The starting design was a 63-residue minibinder whose three helices lay against a mostly helical patch of its target, a phosphoglycerate mutase family protein from Oligoflexus sp. All structures here were computed, and every effect on binding is a prediction drawn from them rather than a measurement.

Target sequence: MKKYLLLGLWLLAAKAYAFQTVFIVRHAEKQDDSKDPGLSLKGKSRALDLATHLKDAGVKAIYVTEYQRTQKTAEPLAEVLGIKPEMTDKDLAKFAAKLLADKSSDAALIVGHSNTVPDLVKALGVPVNWTIADTEFDRLIIVTLAKPAPVTTVLRY

Starting binder sequence: MDYNLSEEDARIVRRIAERIVELYSDERVAIREALYYVGESASEEIRAALEEEVRAVAARRRQ

Structure prediction before any mutation:
Amino acid sequence: MKKYLLLGLWLLAAKAYAFQTVFIVRHAEKQDDSKDPGLSLKGKSRALDLATHLKDAGVKAIYVTEYQRTQKTAEPLAEVLGIKPEMTDKDLAKFAAKLLADKSSDAALIVGHSNTVPDLVKALGVPVNWTIADTEFDRLIIVTLAKPAPVTTVLRY
Amino acid sequence: MDYNLSEEDARIVRRIAERIVELYSDERVAIREALYYVGESASEEIRAALEEEVRAVAARRRQ
């Protein structure tokens, strides 16, 4: 009885010190300029690269938009992990508040657009002095929701 | 590799094959998943090259 109580307290303490990690990317390369295209062959390759990079990163939630390109970018990781993607909130401040309120040690993947990704990062409390160019698809933004301020790392993939 | 592919497409096909085998260790599953993933919109040349490349990558990883 006492042994299992101490184990239970240990697990609760471990959760109290964990940080949520948020992985944020723009959707991969589009097939064409039609209204709602899927991914090009290059974009499909990029989506697989994303899955191999994140498969062991502790992702428990995946967020996409109504557009195929974001859904298809997340699809390989979602299938590997058995996660059903959820929709982002078009109100990015509300969505950022949801992510900030999550006290789990889990990570999330968010796939957005060249204009919404910088806005989301800013809404999470990270200073943003950059943009994502129309030809840029390789930025992996890693936000650790730490106190007193979030920590950001940027990789290229 | 099929000579009807551009150099860029051939490079991308090899990359897809490498990633698919990394995600799906069973060769038959990897081939099926790779062909499903690129879909019927991919040319016959891309699909054939991809299957060949997945087999090659899987064989190398077993050795």

Along the binder's first helix, I12, I16, I20 and L23 covered a strip running from the target's L41 past L48 to V80, while R15 and R19 formed salt bridges with the target's D49. The second helix set Y37 and V38 against the target's K44 and brought E33 near its E79. From the third helix, I46 reached the target's L41.

Round 1 tested I16->L in the first helix, where isoleucine rested against the target's L41, S45 and L48. The variant was far inferior to the starting design by the score. Leucine met the same three residues, so the contacts did not explain the loss. Its branch lies one carbon farther from the backbone, a shape that may have fitted this site poorly.

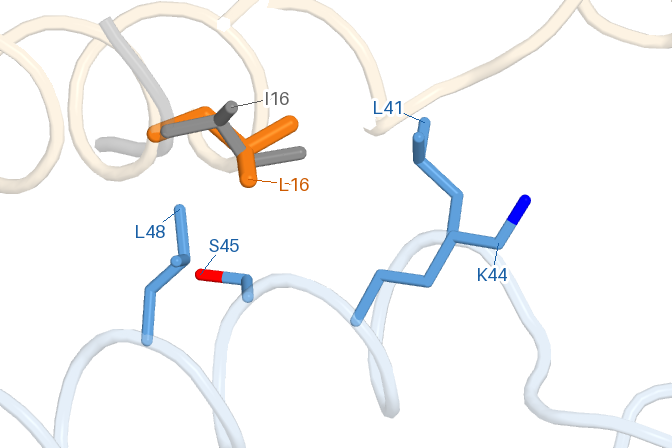
I16->L beside target L41, K44, S45 and L48, with the old side chain gray, the new one orange and target residues blue. Throughout, dashed lines are the polar contacts of just the one model drawn; some don't hold up in repeat predictions, and the text doesn't count them.

In round 2, I12->T replaced a first-helix isoleucine that lay on the target's L41 and K42. By the model, binding was about as likely as before, and the starting design was retained. Threonine kept the contact with L41 but not K42, suggesting that a large hydrophobic side chain was unnecessary here.

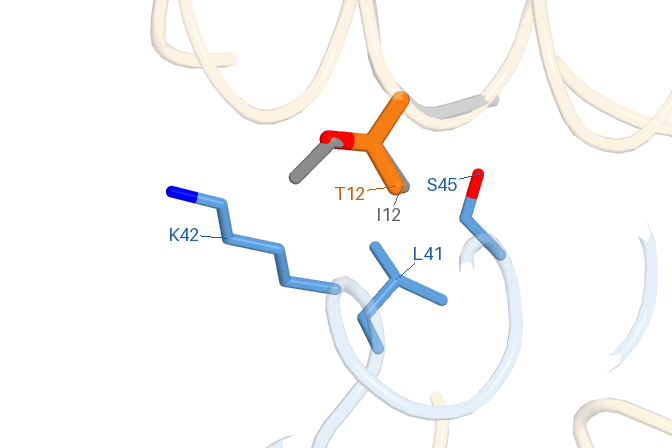
I12->T with target L41, K42 and S45.

Round 3 changed the same isoleucine, over the target's L41 and K42, with I12->Q. The result was level with the start by the score and was not kept. Glutamine preserved both contacts and hydrogen-bonded to the target's S45, while the binder's D9 and R15 settled against target L41 and S45, respectively. A new hydrogen bond at an exposed site may do little more than replace one to water.

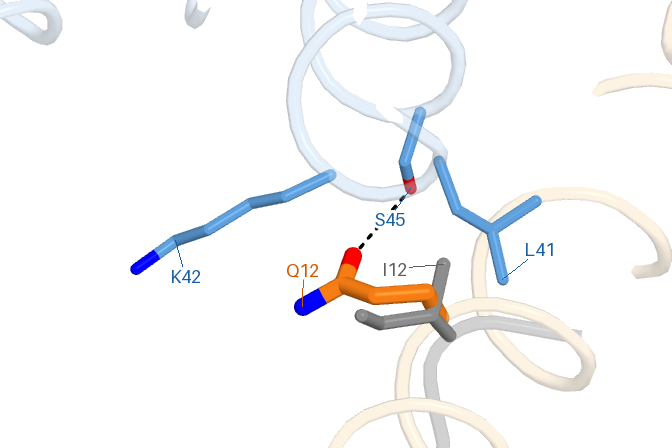
I12->Q with target L41, K42 and S45.

The replacement in round 4, E8->L, removed a first-helix glutamate that only grazed the target's K42. The model made this variant less likely to bind than the start. Leucine found no lasting partner, and the binder's I46 lost its contact with target L41. Removing a negative charge near the lysine may have cost some attraction, with no hydrophobic contact in return.

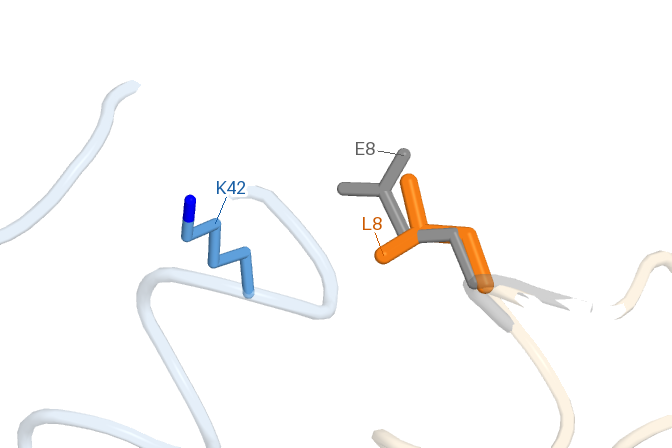
E8->L near target K42.

Round 5 introduced R15->H at the first-helix arginine that formed a salt bridge with the target's D49. By the score it was neither superior nor inferior, so arginine stayed. Histidine lay against D49 and hydrogen-bonded to it, apparently an adequate substitute for the charged pair.

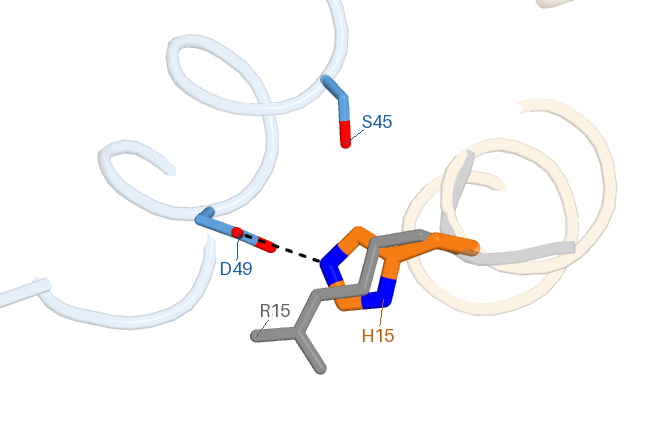
R15->H with target S45 and D49.

With R15->Y, round 6 exchanged the same partner of the target's D49 for a larger ring. This design was much less likely to bind than the start, by the model. Tyrosine made no contact with D49 and merely brushed the target's S45. A plausible reading is that it occupied a polar site without supplying a polar interaction, as both arginine and histidine had done.

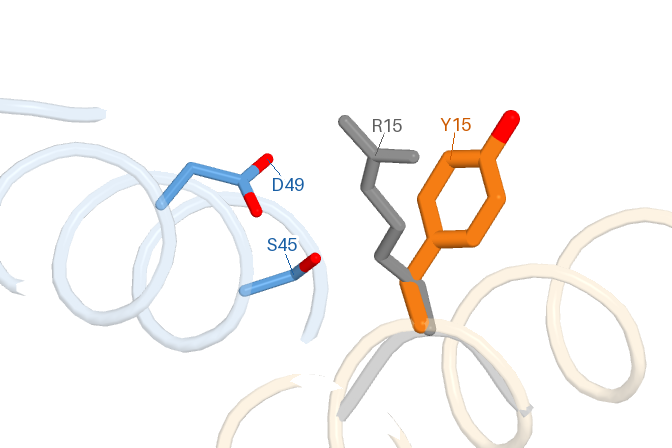
R15->Y with target S45 and D49.

Round 7 moved to the second helix with V38->E, where the valine's backbone hydrogen-bonded to the target's K44. The variant proved inferior to the start by the score. Glutamate only skimmed target L41 and K44, forming no salt bridge, and the backbone bond disappeared along with the bond from the binder's Y37 to the K44 backbone. Binder D9, Y24 and Y37 gained contacts with target L41, V80 and E75, respectively, which suggested that the charged side chain had shifted the binder into a less favorable seat.

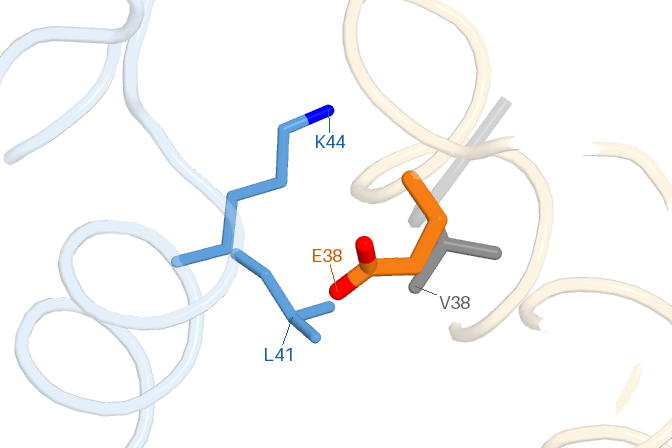
V38->E with target L41 and K44.

In round 8, R15->E reversed the charge of the arginine paired with the target's D49. The modeled likelihood of binding was essentially unchanged, and the replacement was not carried forward. Glutamate hydrogen-bonded to the target's S45, while the binder's R11 came near the similarly charged target K42. The salt bridge thus seemed dispensable as long as position 15 made some polar contact, which only tyrosine had failed to do.

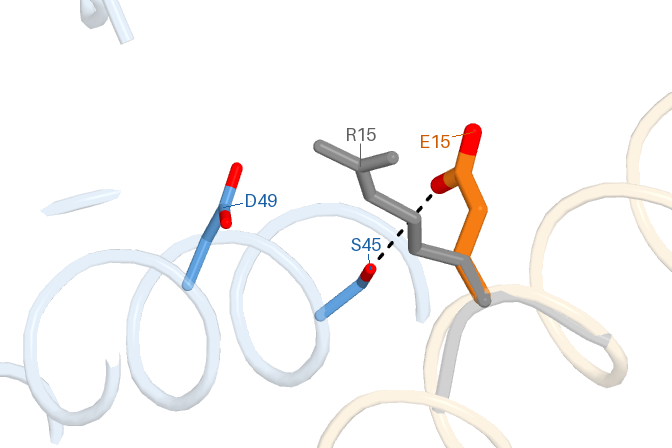
R15->E with target S45 and D49.

Round 9 returned to the isoleucine on the target's L41 and K42 with I12->N. The score placed it alongside the starting design, which remained the best design so far. Asparagine touched both residues, and the binder's D9 also reached L41. With threonine, glutamine and asparagine all tolerated, position 12 appeared to gain little from being hydrophobic.

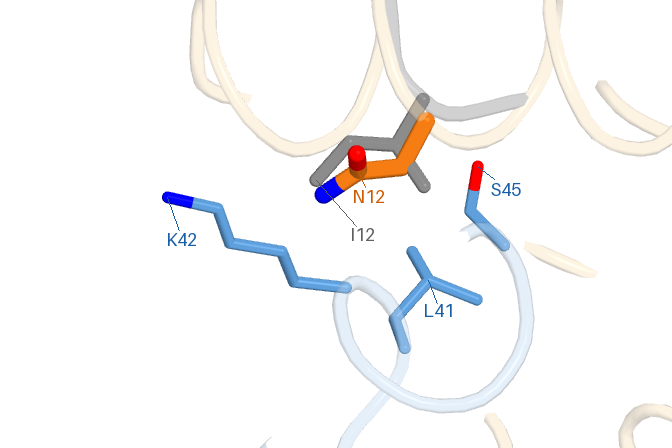
I12->N with target L41, K42 and S45.

Y24->P, in round 10, altered the loop after the first helix, where tyrosine lightly touched the target's E79 and V80. It was far inferior by the score. Proline had no stable target contact, and the neighboring L23 came away from target T52 and V80. The binder's E33 also left target E79, while its E8 gained a salt bridge with target K42. Because proline restricts the backbone and lacks an amide hydrogen, it probably distorted the end of the helix and the turn beyond it.

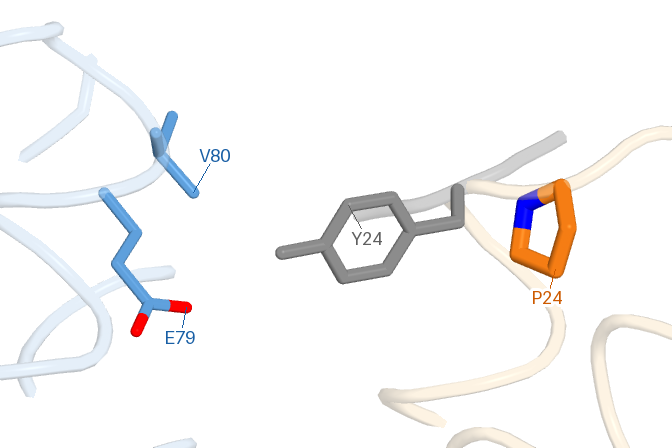
Y24->P with target E79 and V80.

Round 11 used L23->V to shorten a leucine, late in the first helix, that sat against the target's T52 and V80. By the model, the variant was about as likely to bind as the start, and leucine was retained. Valine scarcely reached V80; again the binder's E8 paired with target K42 and its E33 moved off target E79. Similar contact changes therefore came without a penalty, pointing to the backbone as the likelier problem with proline at 24.

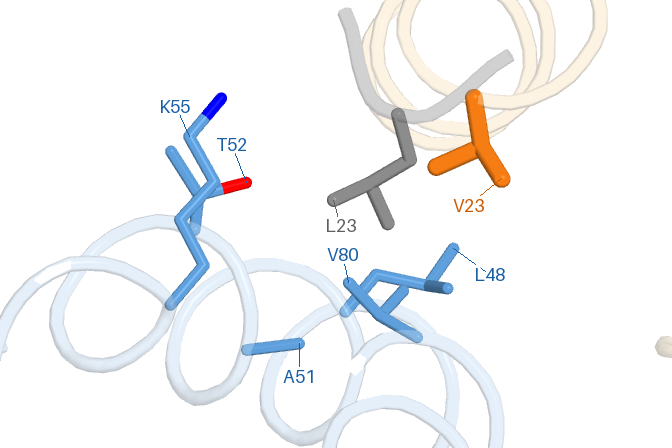
L23->V with target L48, A51, T52, K55 and V80.

In round 12, S41->D replaced a binder loop serine that made only glancing contact with the target's K44. No real difference emerged by the score, and the start stayed in place. Aspartate did form a salt bridge with K44, but the cost of drawing two charges away from water may have offset their attraction.

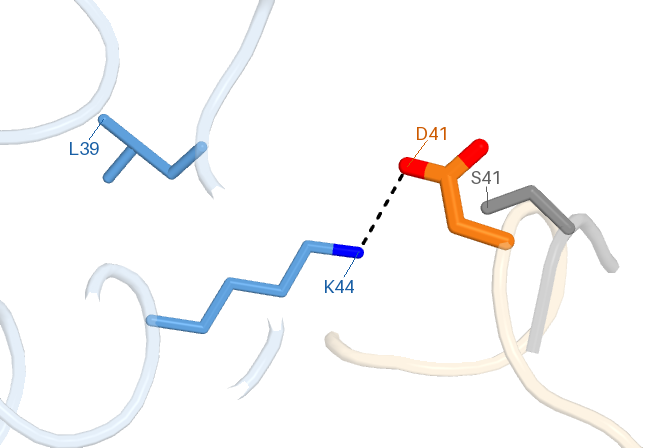
The binder's S41->D with target L39 and K44.

Round 13 revisited the leucine on the target's T52 and V80 through L23->I. The model judged binding about equally likely, and the replacement was set aside. Isoleucine held V80 but gave up T52. Together with valine, this suggested that position 23 accepted aliphatic side chains of differing shape and reach.

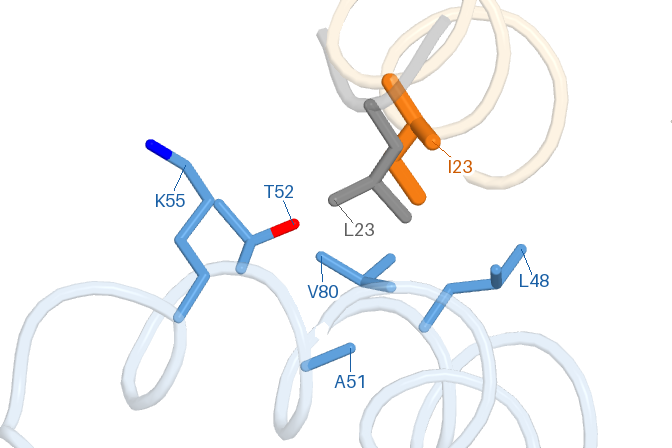
L23->I with target L48, A51, T52, K55 and V80.

Round 14 tested I16->M at the isoleucine lying across the target's L41, S45 and L48. This variant was superior by the score and became the best design so far. Methionine had the same three partners, and the binder's D9 gained a contact with L41, although that contact had appeared earlier without benefit. The contacts alone thus left the gain unexplained. An unbranched, flexible chain may have followed the surface between the two target leucines better than isoleucine, and much better than leucine.

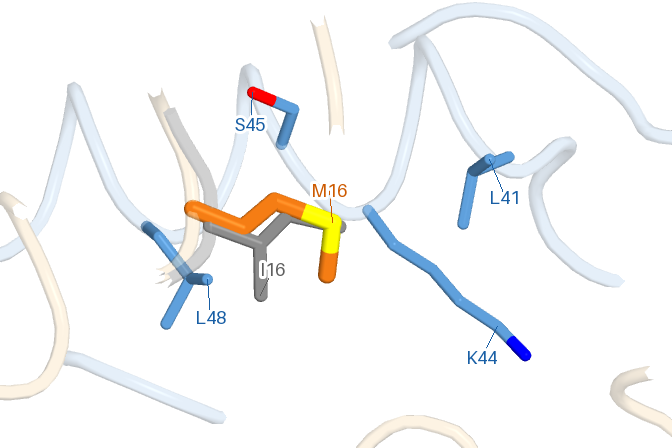
I16->M with target L41, K44, S45 and L48.

On the design carrying M16, round 15 made E33->F, replacing a second-helix glutamate that sat close to the target's likewise negative E79. The result was more likely to bind, by the model, and was carried forward as the best design so far. Phenylalanine rested on target P76 and E79. The binder's Y36 now touched and hydrogen-bonded to target E75, and its Y37 switched its hydrogen bond from the backbone of target K44 to that of K72. Relief of charge repulsion and the fit of a ring against proline could both have helped, though this replacement could not separate them.

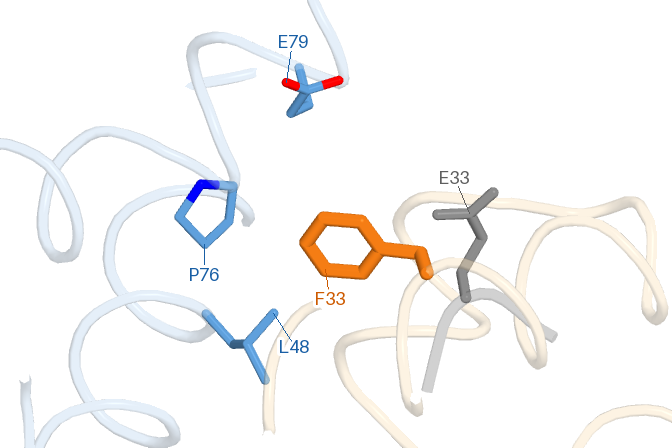
E33->F with target L48, P76 and E79.

In round 16, Y24->E changed the loop tyrosine, which by then lay against the target's V80. By the score, it roughly matched the design with M16 and F33, and it was not adopted. Glutamate made no persistent contact with the target. The ring therefore seemed expendable, supporting the inference that proline had done its harm here through the backbone.

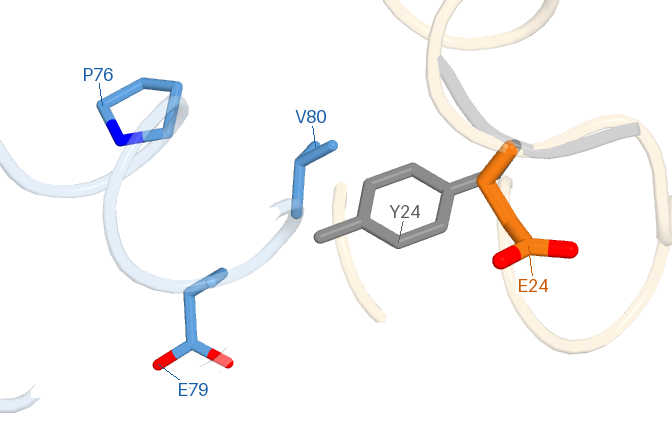
Y24->E with target P76, E79 and V80.

Round 17 placed M1->Q at the binder's amino terminus, where methionine had no regular contact with the target. Binding was neither more nor less likely by the model, and methionine stayed. Glutamine was equally unengaged, presumably because the position lay away from the interface.

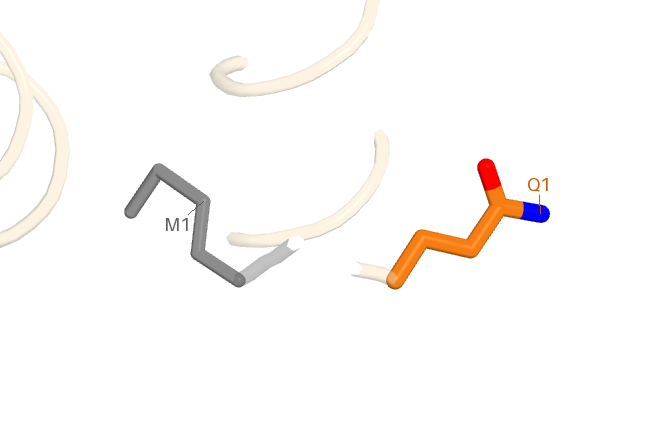
M1->Q, with the old binder laid onto the new pose and no target residue near enough to be drawn.

Round 18 examined Y37->H in the second helix, where tyrosine lay among the target's K44, L48, E75 and P76 and hydrogen-bonded to the K72 backbone. The variant was comparable by the score and did not displace the best design so far. Histidine kept K44, L48 and P76 and bonded to the K44 backbone instead. The binder's M16 and F33 gained contacts with target K44 and L48, respectively, while its R15 lay less closely against target D49. A smaller ring able to hydrogen-bond apparently sufficed, perhaps because its neighbors took up the space.

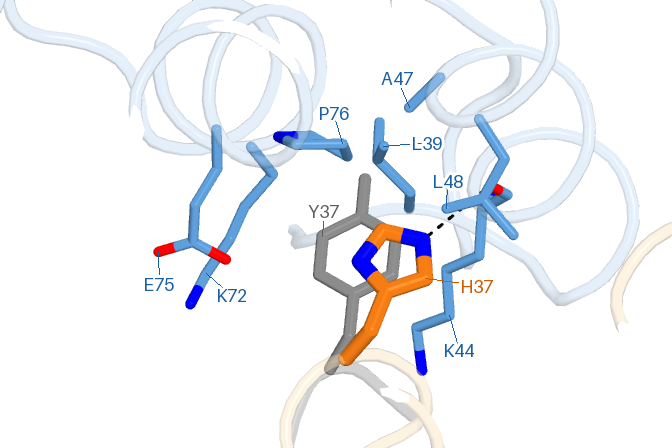
Y37->H among target K44, L48, K72, E75 and P76.

The best design overall was that of round 15, which carried I16->M and E33->F. It was superior to the start by the score, and its interface was predicted with confidence.

Final binder sequence: MDYNLSEEDARIVRRMAERIVELYSDERVAIRFALYYVGESASEEIRAALEEEVRAVAARRRQ

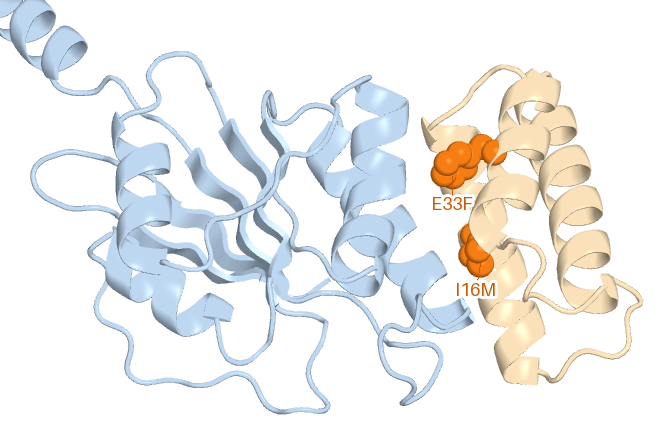
The final complex, with the target pale blue, the binder pale orange and the side chains from I16->M and E33->F as orange spheres.

Taken together, the predictions favored a binder that covered the target's L41, L48 and P76 with well-fitted nonpolar side chains and met the surrounding charges with polar ones. At binder position 16 they preferred flexible methionine, and at 33 an aromatic ring over an acid facing target E79. Position 37 was served by either tyrosine or histidine, and position 15 by a side chain able to bond with target D49 or S45. The binder's R19, I20, Y36 and I46 also contributed contacts but were never varied, whereas positions 12 and 23 tolerated every replacement tried. The predictions argued against leucine at binder position 16, tyrosine at 15, proline at 24, glutamate at 38 and leucine in place of E8, and they gave no reward for simply adding a hydrogen bond or salt bridge at the rim.